User: The target is methylated-DNA--protein-cysteine methyltransferase from Sordariomycetes: MQAQLLRLIAQSQRTPFEKRVWAALCQVPRGRVTTYGLLSAHLGTSPRAVGNALRRNPFAPQVPCHRVVATGGALGGFKGSWPRDGEGITIAEKRSLLRAEGGRVDGRGRVLGTVWSGFE

The starting nanobody, numbered sequentially along its chain, is: EVQLVESGGGVVQPGGSLRLSCAASGFAISTNITYWYRQAAGIERELIASIGIFGTTIYVDSVKGRFTISRDNSENTMYLQMNSLRAEDTGLYYCAARAGRPGSSDVVKGYWGQGTLVTVSS

Folding the sequences together gives this model.
């Protein structure tokens, strides 16, 4: 369950900040998205810092970094076809994961619909 | 030593089925996130499916509804059942894990098998 995933995050050899980002990210429901701005506001940090932590996510896609988009629905993320060292996911993989969850992604690769912001 | 060994690849006609296996040693698949990736000629490897510690399965759009990832913890083996195969499914299929090395602190590291070839041809 989510509690064991949170324990895996907590036990990893990663920075306290990265762990806070990944733990908060686990709250975003399947089929919903949030933004870098909303997540960073929740954590008291910048969207750039959040983006850096998401790129380094070693637990993707189980820790769902694909559910974070830019304002206006742009996906963000690694532009290449292969993330280094098995961390994170590519933009193409992010799009495919979101579509698999029932998300609407337009022809330009932008996510449509209302963003989720229910962090606790 | 962590090892992942894929098997079950082969030649199949469109619409056919194959079952891939990934035998793991040096870590328990039940306590780690494990993955199937594939690589078509001329492109980089892409994630296609993942199974988490709790058994949660995640699929990319191109395989959802056609492929099923599973595992047998007693055999320390992960599987990929591939149904309704298409020409675009042709490629080298890798299993992967993000696990700590034996004798090191809890550092998550990516490990890869050598791959098994799937050819879908008419």
């Amino acid at each position: 369950m989510q509690a064991q995933l949170l324990r895996l995050i907590a036990q990893s050899q990663r920075t306290p900040f990265e762990k806070r980002v990944w733990a908060a990210l686990c709250q975003v429901p399947r089929g919903r998205v949030t933004t870098y701005g909303l997540l960073s506001a929740h954590l008291g940090t910048s969207p750039r810092a959040v983006g850096n932590a998401l790129r380094r996510n070693p637990f993707a896609p189980q820790v769902p970094c694909h559910r974070v988009v830019a304002t206006g629905g742009a996906l963000g993320g690694f532009k290449g076809s292969w993330p280094r060292d098995g961390e994170g996911i590519t933009i193409a993989e992010k799009r495919s994961l979101l579509r698999a969850e029932g998300g609407r992604v337009d022809g330009r690769g932008r996510v449509l619909g209302t963003v989720w912001s229910g962090f606790e | 030593e962590v090892q992942l060994v894929e098997s079950g690849g082969g030649v199949v006609q469109p619409g056919g089925s194959l079952r891939l296996s990934c035998a793991a040693s040096g870590f328990a698949i039940s306590t780690n996130i494990t993955y199937w990736y594939r690589q078509a000629a001329g492109i980089e490897r892409e994630l296609i499916a993942s199974i988490g510690i709790f058994g949660t399965t995640i699929y990319v759009d191109s395989v959802k509804g056609r492929f099923t990832i599973s595992r047998d913890n007693s055999e320390n083996t992960m599987y990929l059942q591939m149904n309704s195969l298409r020409a675009e499914d042709t490629g080298l299929y890798y299993c992967a894990a993000r696990a700590g090395r034996p004798g090191s602190s809890d550092v998550v590291k990516g490990y890869w098998g050598q791959g098994t070839l799937v050819t879908v041809s008419s």

Reply: All structures and outcomes here come from computational prediction, not from laboratory measurement.

User: The first round mutates the binder's CDR3 with p.Arg98Gln. What happens?

Reply: Arg98 hydrogen-bonds to the target backbone at Pro58, Ala60 and Gly86. With glutamine, predicted binding is far weaker, and no reliable pose emerges. The shorter, neutral side chain probably cannot replace arginine's reach to those backbone oxygens.

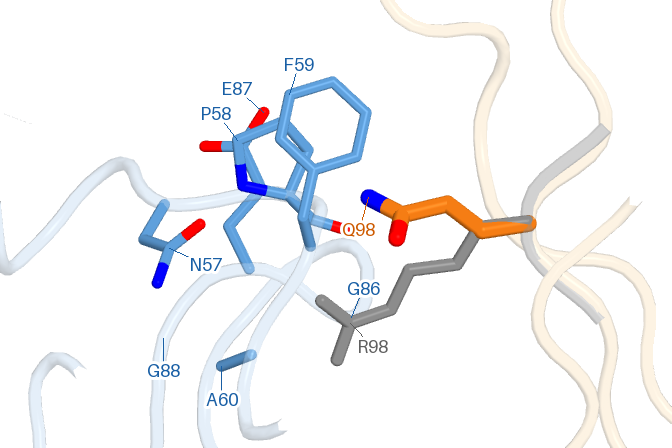
The p.Arg98Gln variant is overlaid on the earlier pose near target Pro58, Ala60 and Gly86, with the old side chain gray, the new one orange and target residues blue. Throughout, dashed lines are the polar contacts of just the one model drawn; some don't hold up in repeat predictions, and the text doesn't count them.

User: What about p.Tyr35Leu + p.Gly100Ile?

Reply: In CDR1, Tyr35 hydrogen-bonds to the target's Ala60 backbone and rests against Pro61, while Gly100 in CDR3 has no stable contact. Predicted binding is stronger, making this the best design so far. Leu35 only grazes Ala60 and Pro61, and binder Arg98 loses its Ala60 bond, but Ile100 reaches target Leu8 and Gln11. Covering that helix may outweigh the losses, though neither mutation is tested alone.

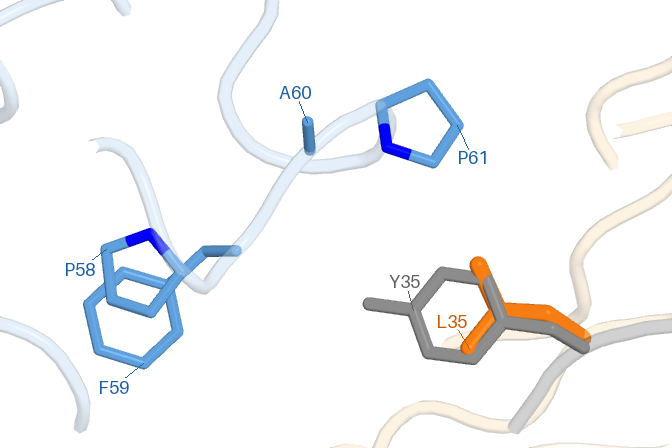
The p.Tyr35Leu site is shown beside target Ala60 and Pro61.

User: How does p.Leu35Phe + p.Ser105Tyr compare with that design?

Reply: Leu35 skims target Ala60 and Pro61, and CDR3's Ser105 brushes target Gln13. The pair weakens predicted binding and is dropped. Phe35 meets Pro61, Tyr105 lies against target Leu8 and Gln11, and hydrogen bonds form elsewhere. However, framework Leu47 and Asp61 lose backbone bonds to target Glu93 and Ser96, which may cost more.

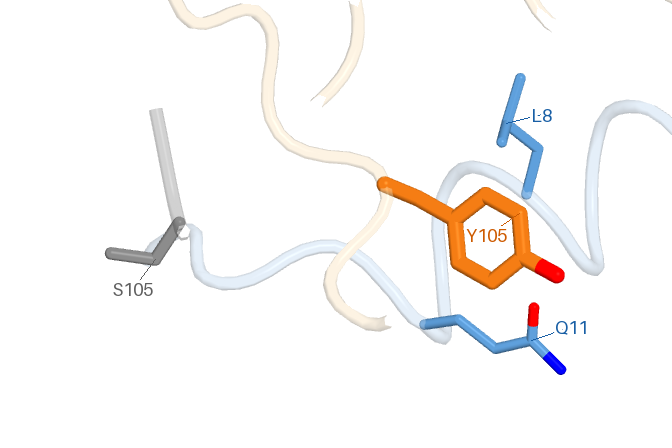
Target Leu8 and Gln11 appear with p.Ser105Tyr, the old binder overlaid on the new pose.

User: And p.Gly52Ser, in CDR2?

Reply: Gly52 makes only glancing contact with target Gln62. Predicted binding is weaker, so glycine stays. Ser52 presses against Gln62 and the pose shifts. Despite some new contacts, binder Thr56 and Ile58 lose their hold on Gln62, suggesting that even a small side chain crowds this spot.

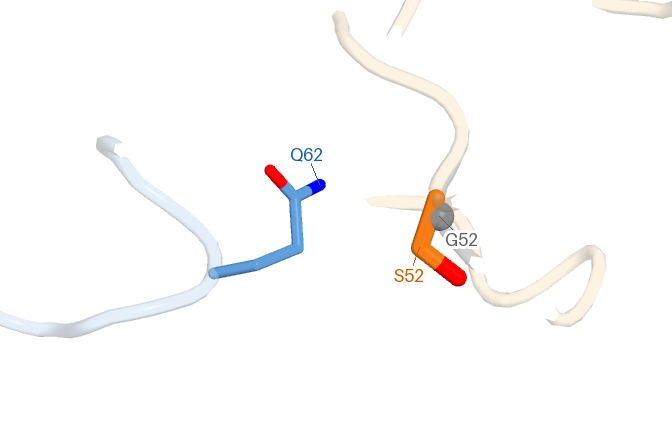
The p.Gly52Ser site is shown with target Gln62.

User: What does p.Ile58Phe + p.Ser105Thr do?

Reply: CDR2's Ile58 sits against target Pro61 and Gln62, while Ser105 hardly reaches target Gln13. Binding is predicted to be much weaker, with no dependable pose. An aromatic ring may be too bulky at 58, but the two effects cannot be separated.

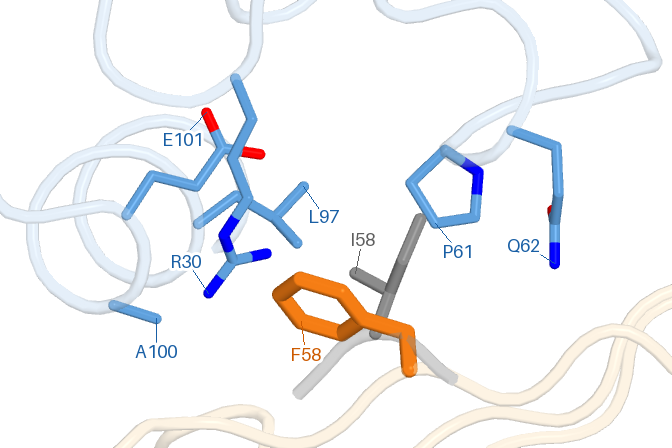
Target Pro61, Gln62 and Leu97 are drawn around p.Ile58Phe.

User: What comes of p.Leu35Arg + p.Phe54Met?

Reply: Leu35 lightly contacts target Ala60 and Pro61, and CDR2's Phe54 leans on target Gln4. This variant has far weaker predicted binding and cannot be placed with confidence. One possible cause is burying arginine's charge against a nonpolar stretch of loop.

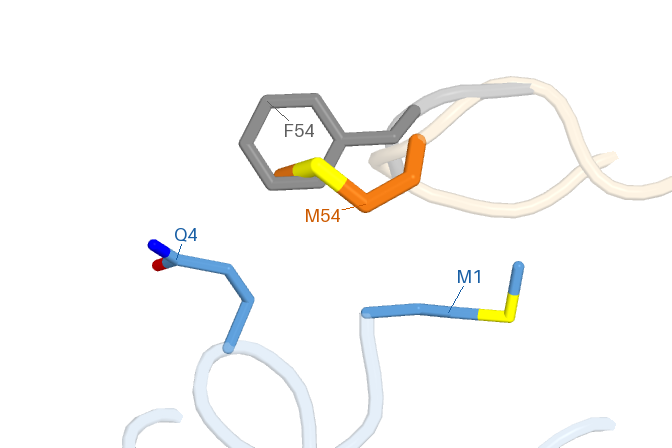
The p.Phe54Met variant is overlaid on the earlier pose beside target Met1 and Gln4.

User: How about p.Leu35Tyr + p.Asp106Gly?

Reply: Leu35 has those same faint contacts, and CDR3's Asp106 just brushes target Gln13 and Arg14. Predicted binding strengthens, so both mutations join Ile100 in the best design so far. Tyr35 regains its bond to target Ala60 and its contact with Pro61, while Gly106 forms a backbone-to-backbone hydrogen bond with Gln13. Glycine's flexibility may let the loop approach, though either mutation could account for the gain.

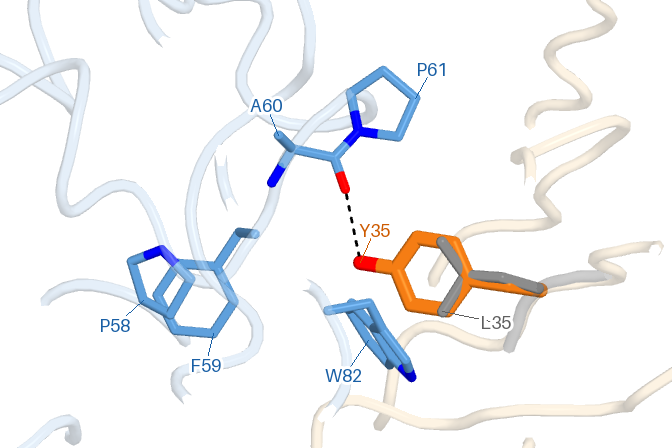
The p.Leu35Tyr site appears with target Ala60, Pro61 and Trp82.

User: What follows from p.Ser50Asn + p.Ile58Val?

Reply: Both CDR2 residues touch target Pro61 and Gln62, with Ser50 hydrogen-bonding to the latter. Predicted binding is much weaker, and the pose is uncertain. Enlarging one side chain while trimming the other plausibly spoils a close fit around this loop.

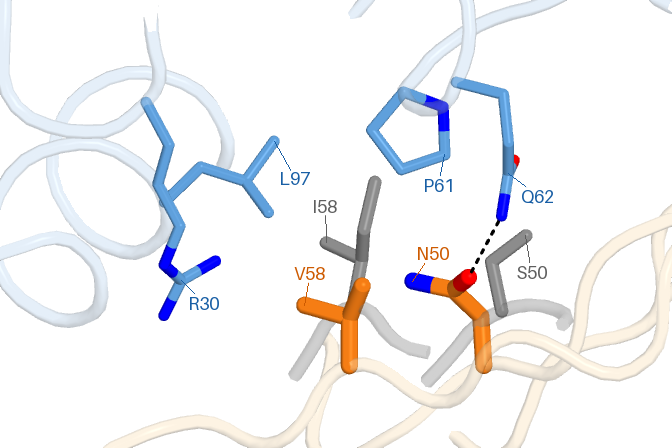
Target Pro61 and Gln62 are shown with p.Ser50Asn + p.Ile58Val.

User: And p.Ile33Thr + p.Ile53Leu?

Reply: CDR1's Ile33 contacts target Leu8, Phe59 and Gln62, and CDR2's Ile53 contacts target Gln4 and Leu8. The prediction is far weaker binding, without a trustworthy pose. Smaller, polar threonine may suit this largely hydrophobic patch poorly, although this round alone cannot assign blame.

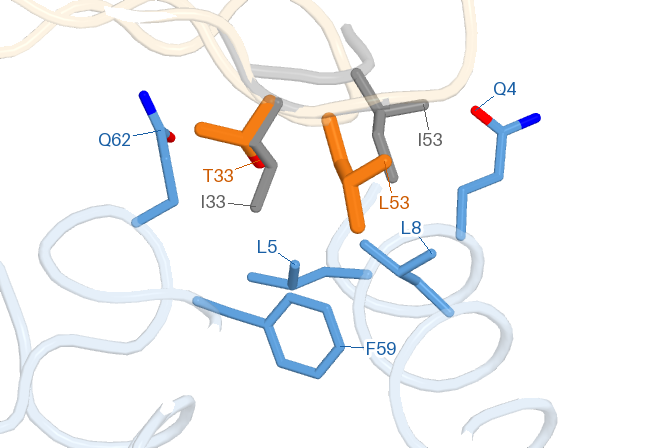
The p.Ile33Thr + p.Ile53Leu variant is overlaid on the earlier pose near target Gln4, Leu8 and Phe59.

User: What happens with p.Asn32Ser + p.Tyr35Ile, both in CDR1?

Reply: Asn32 has no lasting contact, whereas Tyr35 engages target Ala60 and Pro61. Predicted binding is about the same, and neither mutation is kept. Ser32 stays unengaged, Ile35 only skims the loop, and binder Ile100 loses contact with target Gln11. Tyrosine's hydrogen bond seems dispensable when a compact hydrophobic residue takes its place.

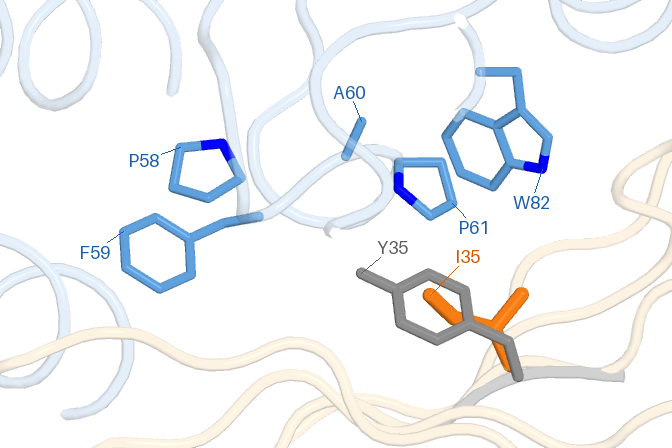
The p.Tyr35Ile site is drawn beside target Ala60 and Pro61.

User: What about p.Val107Leu, in CDR3?

Reply: Val107 scarcely touches target Gln13. The swap leaves predicted binding essentially unchanged, so valine stays. Leu107 is just as peripheral, which probably explains the tolerance, although binder Thr57 gains a backbone bond to target Arg30.

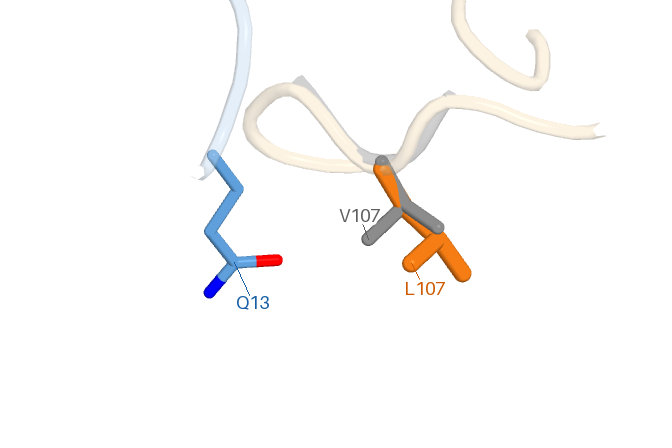
Target Gln13 is shown next to p.Val107Leu.

User: How does p.Phe54Gly fare?

Reply: Phe54 lies against target Met1 and Gln4. Predicted binding is stronger, and Gly54 enters the best design so far. Its backbone hydrogen-bonds to Gln4, binder Thr57 bonds to target Arg30, and binder Lys64 no longer sits near that arginine's like charge. Removing the ring may let CDR2 settle more favorably. The Thr57 bond alone is an unlikely explanation, since it also appears in the previous round.

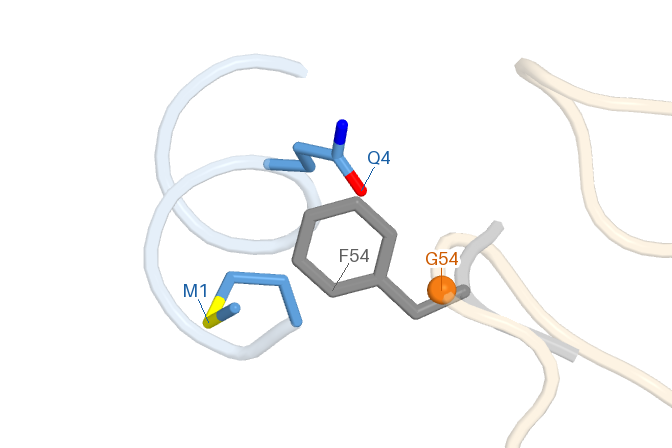
The p.Phe54Gly site appears with target Met1 and Gln4.

User: What does p.Tyr35Gln + p.Ile53Leu give?

Reply: Tyr35 holds target Ala60 and Pro61, while Ile53 rests on target Gln4 and Leu8. Predicted binding becomes far weaker. No pose is reliable enough to supply contacts that explain why.

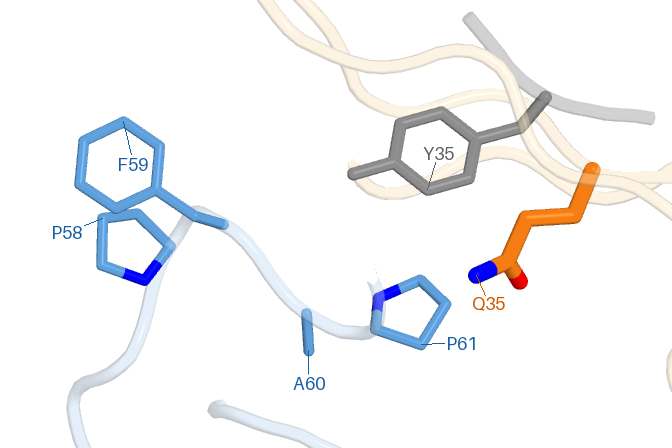
Target Pro58 through Pro61 are drawn beside p.Tyr35Gln.

User: And p.Ile53Leu by itself?

Reply: Ile53 again starts against target Gln4 and Leu8. Predicted binding holds roughly level, and isoleucine is retained. Leu53 keeps only Gln4, while binder Ile100 picks up target Ser12. This points to Gln35 as the problem in the previous round, perhaps because it is too polar. It also casts suspicion on Thr33 earlier, though that variant still carries Phe54.

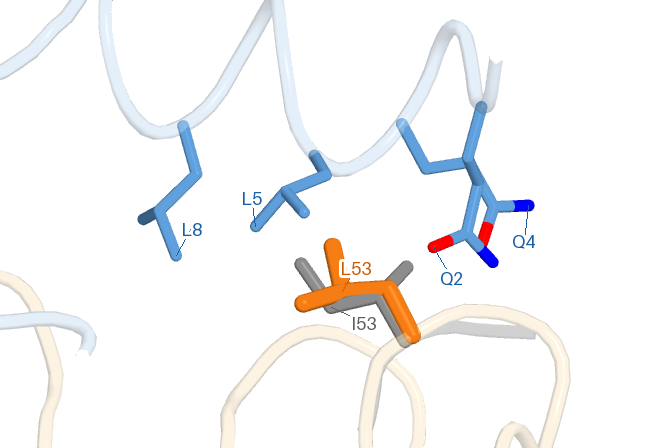
The p.Ile53Leu site is shown near target Gln4 and Leu8.

User: What about p.Ile58Asn + p.Arg98Leu?

Reply: Ile58 contacts target Pro61 and Gln62, and Arg98 bonds to the target's Gly86 backbone. Much weaker binding is predicted. Asn58 still touches Pro61 and hydrogen-bonds to Gln62, while Leu98 meets target Pro58, Phe59 and Trp82. These contacts apparently cannot replace isoleucine's nonpolar surface, arginine's backbone bond, or both.

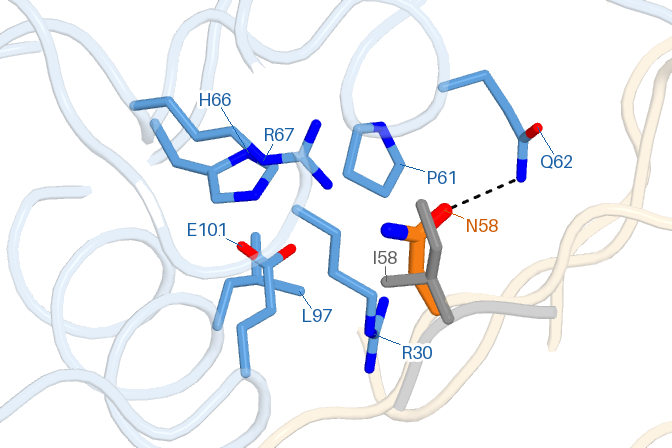
Target Pro61, Gln62 and Leu97 appear around p.Ile58Asn.

User: How does p.Arg98Trp + p.Gly110Arg turn out?

Reply: Arg98 engages target Gly86, while Gly110, also in CDR3, has no consistent partner. Predicted binding is weaker, so the pair is set aside. Trp98 bonds to the target's Pro58 backbone and touches Gly86 and Glu87, and Arg110 takes over the Gly86 bond. The contacts do not explain the decline.

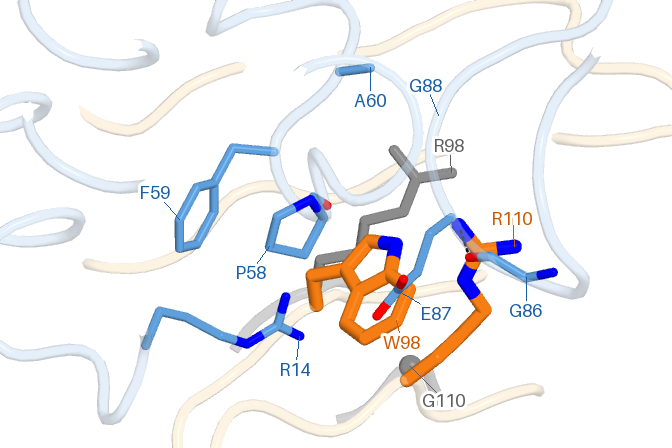
The p.Arg98Trp + p.Gly110Arg sites are shown with target Pro58, Gly86 and Glu87.

User: Which design ranks highest overall, and what does this target want?

Reply: The top design carries p.Phe54Gly + p.Gly100Ile + p.Asp106Gly, with a confident interface and far stronger predicted binding than the start: EVQLVESGGGVVQPGGSLRLSCAASGFAISTNITYWYRQAAGIERELIASIGIGGTTIYVDSVKGRFTISRDNSENTMYLQMNSLRAEDTGLYYCAARAIRPGSSGVVKGYWGQGTLVTVSS

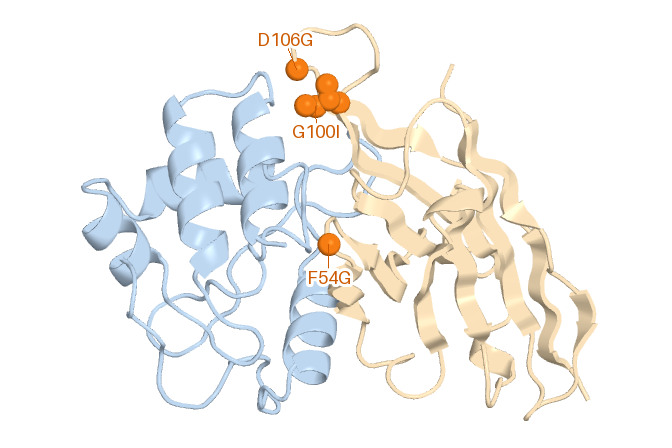
The whole complex shows the target in pale blue and the binder in pale orange, with side chains that differ from the start as orange spheres.

The predictions favor a close fit around the target's Pro58 to Gln62 loop: hydrophobic Ile33, Ile58 and Val108, small, hydrogen-bonding Ser50, and tyrosine or an aliphatic residue at binder position 35. Arg98 is the preferred partner for the target's Gly86 backbone.

Along the target's Gln4 to Gln13 stretch, they favor aliphatic side chains at binder positions 53 and 100, with glycines at 54 and 106 making backbone bonds, although 100 and 106 change only in paired mutations. The framework contributes too, with Tyr37 on target Trp82, and Leu47, Val60, Asp61 and Lys64 along the target's Glu93 to Ala100 helix.

In the binder, the predictions argue against replacing Arg98, enlarging Gly52 or putting glutamine at 35. On the less certain evidence of paired mutations, they also disfavor arginine at 35, threonine at 33 and changes to Ser50 or Ile58.